Student: The target is the cytoplasmic chaperone TorD from Enterobacterales, possibly just one domain of it.

Target sequence: MGKPMTTELSALKEAIALAGSQSELARRISKLTCTNVKQQQVWNWVNRSQKTPSKHVIAIESVTGVSRSKLRPDLYPS

Starting antibody Fv, numbered sequentially along each chain: VH: EVQLAESGGGLVQPGGSLRLSCAASGFTFSRYDMHWVRQVTGNGLEWVSTIRDTGSAYYSDSVKGRFTVSRENAKNALFLQINGLRAGDTAVYYCARDQLLAYSSLDLWGRGTLVTVSS VL: DIQMTQSPSSLSASLGDRVTITCRASQTVYTGLNWYQQKPGKAPKLLIYGASKLQIGVPSRFSGSGSGTDFTLTISSLQPEDFATYYCQQRGIGFKSTFGQGTRLEIK

Predicted complex (target, then binder):
């Protein structure tokens, strides 16, 4: 019986699973945005911030289909 | 004009080898992950292999160790070396393009090339 | 590995019918499920991706729904060109993709 996970963290973990791995999510964001997102950054989102960074919400929605309002309901209310 | 075309299929004896090719045109091939999918006549689809734009390769358990996928981005070409062929490998082999954005969906397919492994 | 089971394996329907085909995954695939149509002698054609997103050029009578383990492809009013075999595909948690065994849709 563990602590309930926040909805933001749960949505980020769903996005990672849909991408296949943290490394694959990083690769797909990088391809979409023509940037160099690293797996370590995704690890930090999960383990330190425990939420999707605001600048990557739209890209993650595009890559995985997890809605922006699930990833960051504080920024994108339903 | 956006298309994929497979070649290199044929009749081969058990234990034999073939090299399948897939020619891409009308899109920026080097940006896409590519797949091989096969289909036994009258039966369903089976994923065979994936190669990333970076060259990283992945295989189904049924072909691992016998098949090798490769790409030459400068030539817009995808290849599948198929070794140690057995009766269960008889199928039409398709190359397919992974959609860039989402879900590993296969939005472009070739017409297929038939591999027949004789008894 | 994730097993994909389609139901029914075949069905007969009349023009204008509403047709529903289901696909069940042995474990959650979230929304990572695609639908393909294949006619005899032709390559598969992508219809629906991400469980519910309509591929460009596909008629709006096709729709997809579901998440997790249970997914549905619906044709709202069957047309003559819709008689084909339909496959679901999970995109893979991990890198191993699997297809359902197919559903053959025939004219009644």

Tutor: All structures and binding effects here are inferred by computation, not observed.

Student: Judge the mutant with heavy R52T and Y58R: does predicted binding drop?

Tutor: No, it climbs, making this the running best. The start has no reliable pose; now heavy Thr52 in CDR-H2 grazes target Arg27 and Arg28, while heavy Arg58 makes no lasting contact. Removing an arginine near two others may ease repulsion, though neither edit is tested alone.

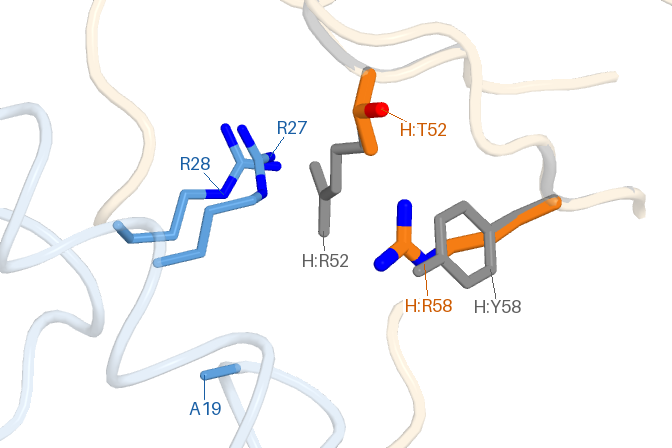
Heavy R52T and Y58R near target Arg27 and Arg28, with old side chains gray, new ones orange and target residues blue. In every panel, a dashed line is a polar contact in that particular model; the text follows the consensus of the predictions, so the two can differ.

Student: Rate heavy A102R with light Y30F: helps, hurts, or neutral?

Tutor: Hurts, by prediction, and no dependable pose remains. Heavy Ala102 in CDR-H3 skims target Glu61 through Gly65, where arginine may not fit. Light Tyr30 in CDR-L1 rests on target Glu14, and phenylalanine lacks its hydroxyl. Either could be responsible.

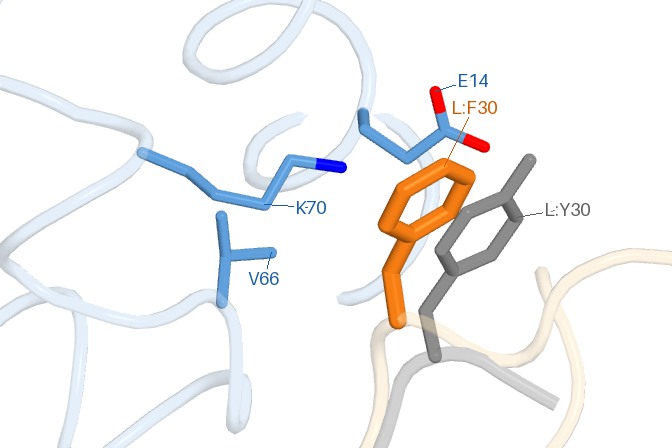
Light Y30F with target Glu14, Val66 and Lys70.

Student: Is heavy S105A with light F95E worth pursuing?

Tutor: Yes, it is predicted to bind better, and both edits stay. In CDR-L3, light Phe95 only brushes target Leu18 and Ala19, whereas Glu95 packs against Gly20 and hydrogen-bonds to Ser21, plausibly suiting that loop. Heavy position 105 has no stable contact either way. Light Tyr30 gains packing on target Ala17, while heavy Asp33 loses its salt bridge to target Arg28.

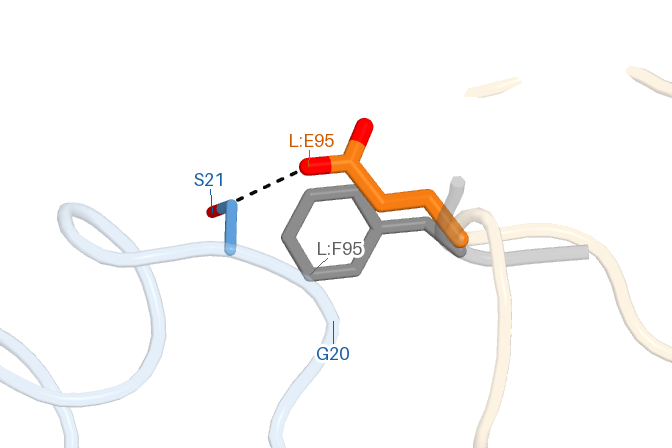
Light F95E beside target Gly20 and Ser21.

Student: Does the antibody bind better with heavy A102I and light G32D?

Tutor: No, far worse in the prediction, with no trustworthy pose. In the running best, heavy Ala102 shares a backbone hydrogen bond with target Ser62 and packs on Thr64, while light Gly32 grazes target Leu18. Bulk could crowd the first site, and charge could suit the second poorly.

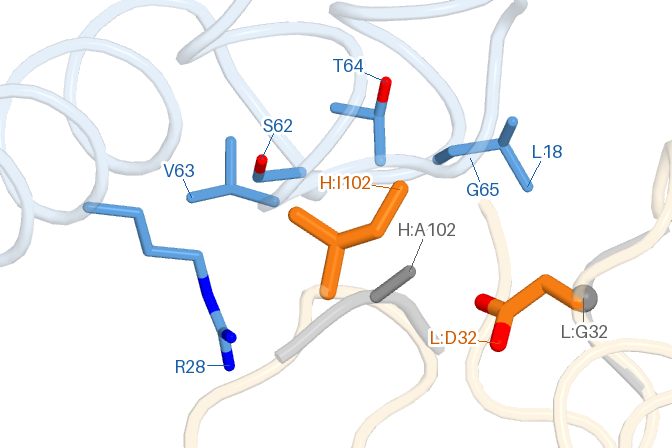
Heavy A102I and light G32D, overlaid on the earlier pose, with target Leu18, Ser62 and Thr64.

Student: Judge heavy Y103D with light Y30W: does binding drop?

Tutor: Yes, predicted binding drops steeply and the pose becomes uncertain. Heavy Tyr103 lies against target Thr64 and Gly65, and light Tyr30 against the helix bearing target Glu14, Ala17 and Leu18. Aspartate gives up one ring, and tryptophan may oversize the other.

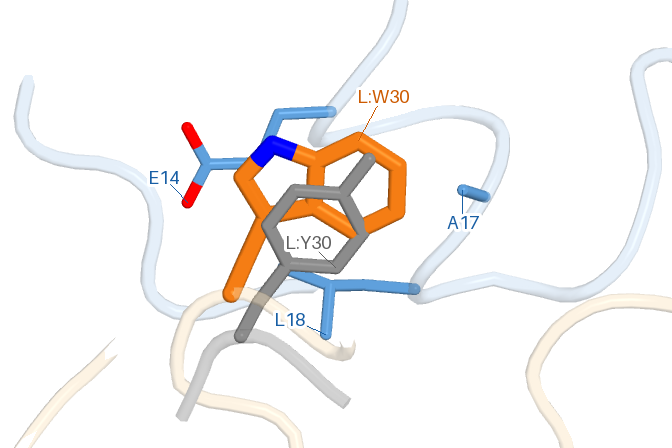
Light Y30W with target Glu14, Ala17 and Leu18.

Student: Rate heavy L100V.

Tutor: Neutral, as modelled, so it is not kept. Heavy Leu100 in CDR-H3 brushes target Arg28 and Lys31; valine reaches only Arg28. Heavy Asp33 regains its bridge to Arg28, but heavy Ala102 stops packing on target Thr64, perhaps an even trade.

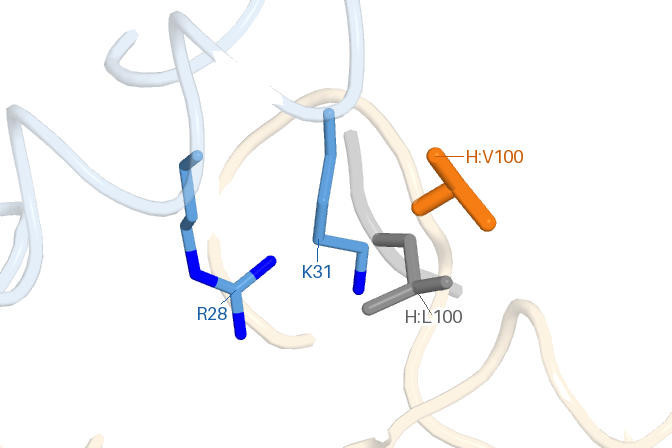
Heavy L100V near target Arg28 and Lys31.

Student: Is heavy D33N with light G92R worth pursuing?

Tutor: No, it is expected to bind far worse, without a settled pose. Heavy Asp33 in CDR-H1, though close to the like-charged target Glu24, forms salt bridges with Arg27 and Lys31 that neutral asparagine cannot. Light Gly92 skims target Ala17, Ala19 and Gly20, possibly leaving no room for arginine.

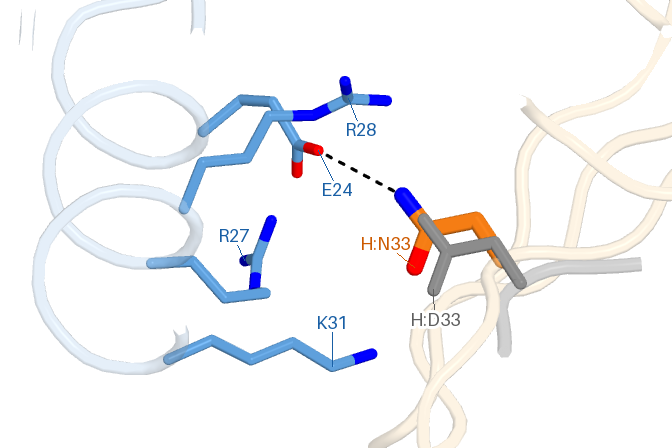
Heavy D33N with target Glu24, Arg27, Arg28 and Lys31.

Student: Is binding better with heavy R31L and S104G?

Tutor: No, about the same by prediction, so neither stays. Heavy position 31 keeps its hydrogen bond to target Lys31, made through the backbone. Heavy Gly104 loses the serine's hydrogen bond to target Arg28, and heavy Ala102 loses its hold on target Ser62 and Thr64. New packing of heavy Leu101 on target Leu32 may compensate.

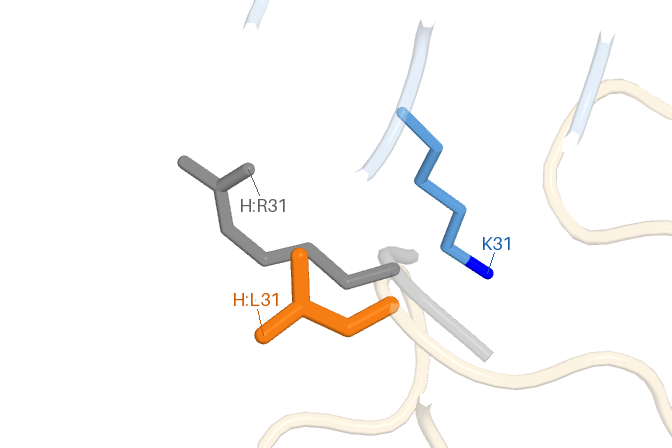
Heavy R31L beside target Lys31.

Student: Judge light R91H: does binding drop?

Tutor: No, computed binding climbs, giving a new running best. Light Arg91 in CDR-L3 puts positive charge near target Arg28. The shorter, mostly neutral histidine just grazes target Leu18, so the gain probably comes from relieved repulsion.

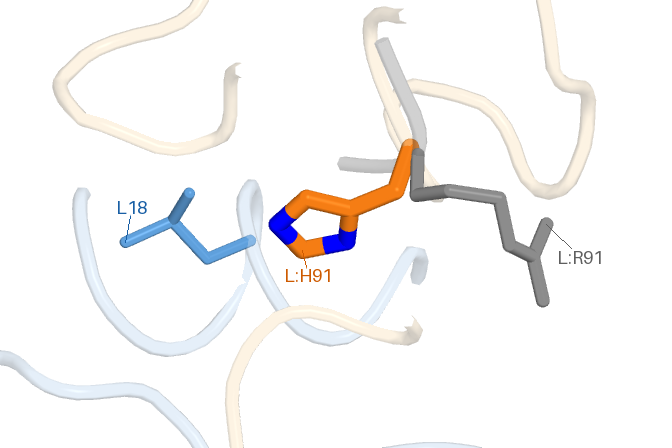
Light R91H near target Leu18.

Student: Rate heavy L100G.

Tutor: Helps, in the prediction, and it is carried forward. The leucine's faint contacts with target Arg28 and Lys31 vanish, and glycine makes no lasting ones, so contacts don't explain the gain. Perhaps glycine frees the loop in a way valine cannot.

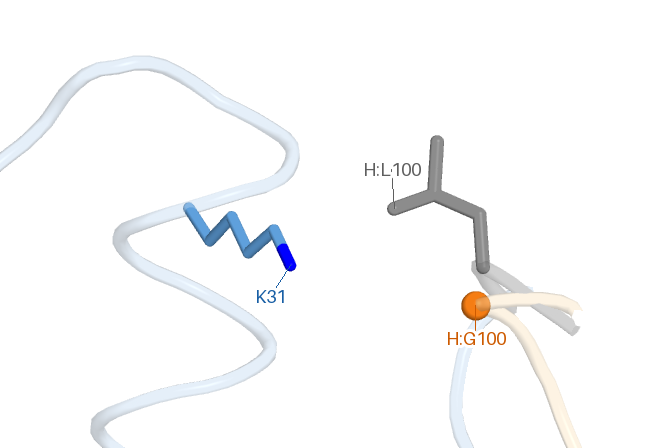
Heavy L100G near target Lys31.

Student: Is heavy L101R with light T31S worth pursuing?

Tutor: Yes, it is modelled to bind better and becomes the running best. Heavy Arg101 brushes target Arg28, Ser62 and Val63 just as leucine does, and light Ser31 gives up threonine's slight contact with target Leu18. Neither change offers a clear reason.

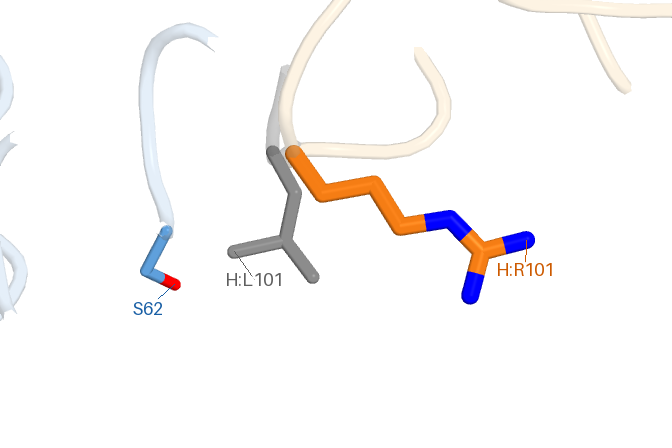
Heavy L101R near target Ser62.

Student: Does it bind better with heavy Y103P and light I93L?

Tutor: No, predicted binding is far worse, and the pose shifts. Heavy Tyr103 packs on target Gly65, but proline instead grazes Leu18. Light Leu93 packs on target Ala17, which isoleucine only brushes, and heavy Ala102 moves onto target Leu18. That seems poor payment for the losses: heavy Asp33 and Asp53 lose their bridge and packing with target Lys31, and Ala102 its bond to target Ser62.

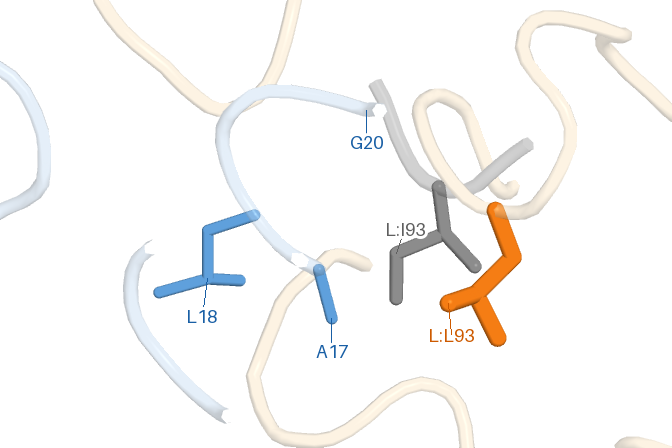
Light I93L with target Ala17, Leu18 and Gly20.

Student: Judge heavy A105S: does binding drop?

Tutor: Yes, it is predicted to drop, so alanine stays. Neither residue has a stable target contact. This lone reversal suggests that the earlier S105A matters in itself, perhaps by shaping CDR-H3.

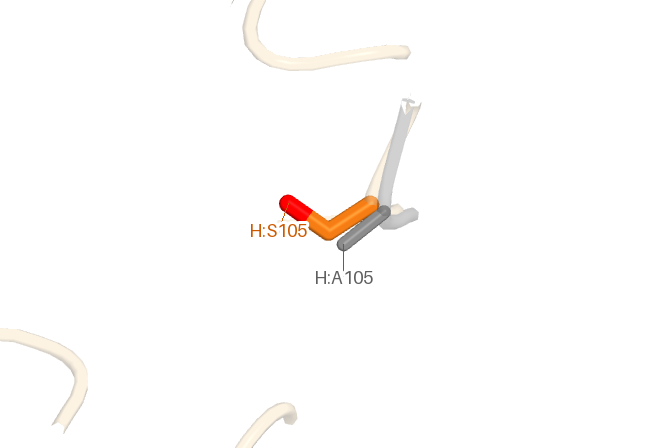
Heavy A105S, with no target residue close enough to draw.

Student: Rate light Y30G with light E95F.

Tutor: Hurts badly, by prediction, leaving no reliable pose. Glycine removes the ring lying on target Glu14, Ala17 and Leu18. Phenylalanine ends a like-charge approach to target Glu24 but cannot hydrogen-bond to Ser21. The two effects can't be separated.

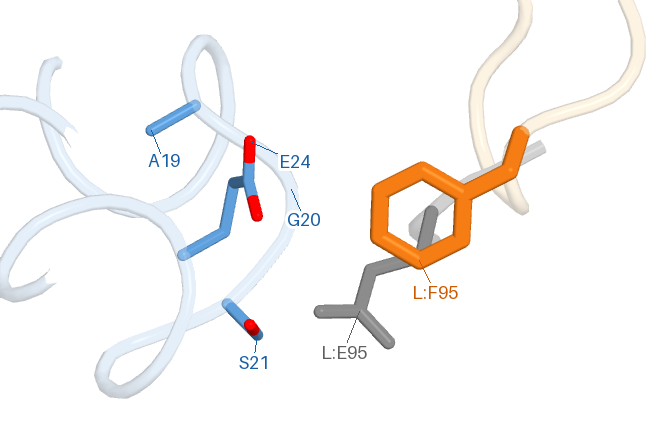
Light E95F with target Gly20, Ser21 and Glu24.

Student: Is heavy D33N with heavy A102I worth pursuing?

Tutor: No, it is computed to bind far worse, with an uncertain pose. Asparagine forfeits the salt bridges to target Arg27 and Lys31, and isoleucine may crowd target Ser62 and Thr64. Both edits also appear in earlier losing pairs, but never alone.

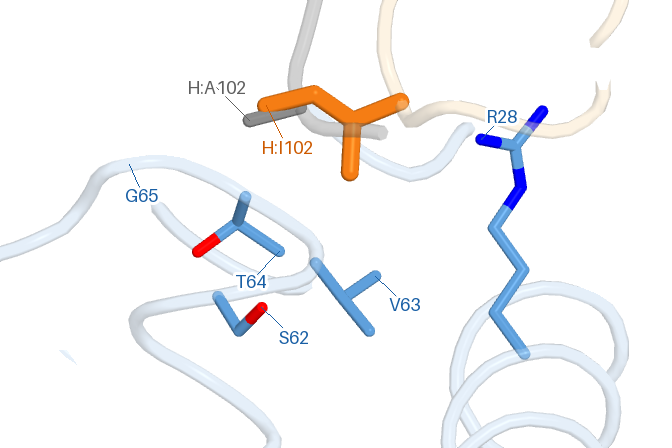
Heavy A102I with target Ser62, Val63 and Thr64.

Student: Is binding better with light G32P and E95D?

Tutor: No, far worse as modelled, and no pose is dependable. Proline stiffens the backbone where light Gly32 skims target Leu18. Aspartate keeps the charge of light Glu95 but may be too short to reach target Gly20 and Ser21.

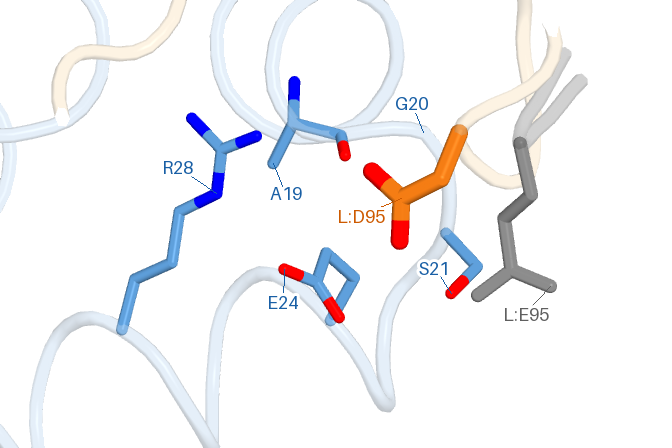
Light E95D, overlaid on the earlier pose, with target Gly20, Ser21 and Glu24.

Student: Judge heavy D33P with heavy S104L: does binding drop?

Tutor: Yes, predicted binding drops sharply. Heavy Pro33 has no lasting contact in place of the bridges to target Arg27 and Lys31, and heavy Leu104 packs on target Arg28 instead of hydrogen-bonding to it. This basic helix seems to prefer polar partners.

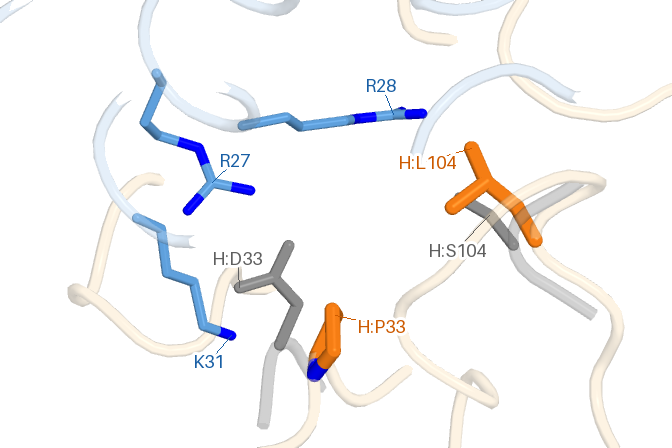
Heavy D33P and S104L with target Arg27, Arg28 and Lys31.

Student: Rate heavy Y103E with light G32I.

Tutor: Hurts greatly, by prediction, and the pose is unresolved. Glutamate replaces the ring resting on target Gly65 with a charge, and isoleucine adds bulk beside target Leu18. Either could upset the fit.

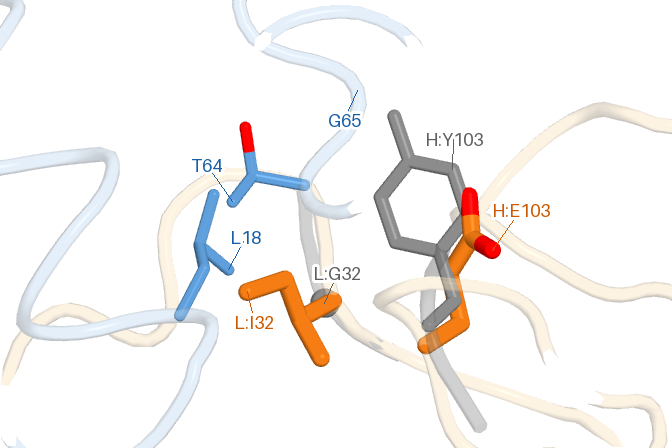
Heavy Y103E and light G32I, overlaid on the earlier pose, with target Leu18, Thr64 and Gly65.

Student: Which design comes out best overall?

Tutor: The one carrying heavy R52T, Y58R, L100G, L101R and S105A with light T31S, R91H and F95E. It has a confidently modelled interface and is predicted to bind far better than the start.

Final sequence: VH: EVQLAESGGGLVQPGGSLRLSCAASGFTFSRYDMHWVRQVTGNGLEWVSTITDTGSARYSDSVKGRFTVSRENAKNALFLQINGLRAGDTAVYYCARDQGRAYSALDLWGRGTLVTVSS VL: DIQMTQSPSSLSASLGDRVTITCRASQTVYSGLNWYQQKPGKAPKLLIYGASKLQIGVPSRFSGSGSGTDFTLTISSLQPEDFATYYCQQHGIGEKSTFGQGTRLEIK

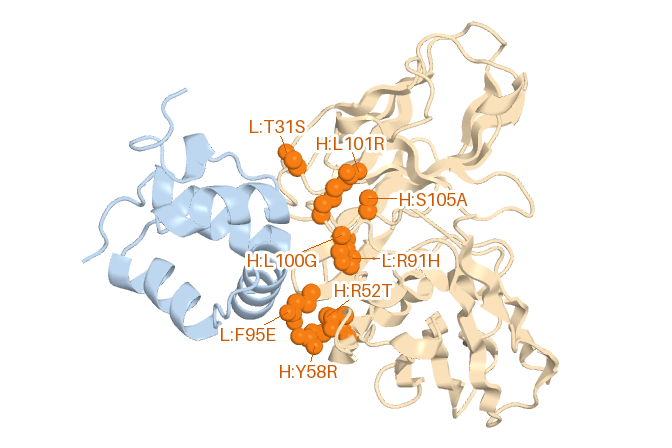
The final complex, with the target pale blue, the binder pale orange and side chains that differ from the start as orange spheres.

Student: So what does this target want from a binder?

Tutor: The predictions favor acidic and small polar partners for its basic helix. Heavy Asp33 and Asp53 bridge to target Arg27 and Lys31, heavy Thr52 packs on Arg27, and heavy Ser104 hydrogen-bonds to Arg28, though that bond seems dispensable.

They also favor a small heavy Ala102 against target Ser62 and Thr64, with heavy Tyr103 on target Gly65 and light Tyr30 across target Glu14, Ala17 and Leu18. At the target's Gly20 and Ser21 loop, light Gly92 supplies a backbone hydrogen bond and light Glu95 a long polar side chain. Heavy Gly100 and Ala105 are preferred despite lacking stable contacts.

Avoid arginine at light 91, near target Arg28. More tentatively, since the evidence comes from paired edits, avoid removing the charge at heavy 33, replacing either tyrosine, shortening light Glu95, or enlarging heavy 102, light 32 or light 92.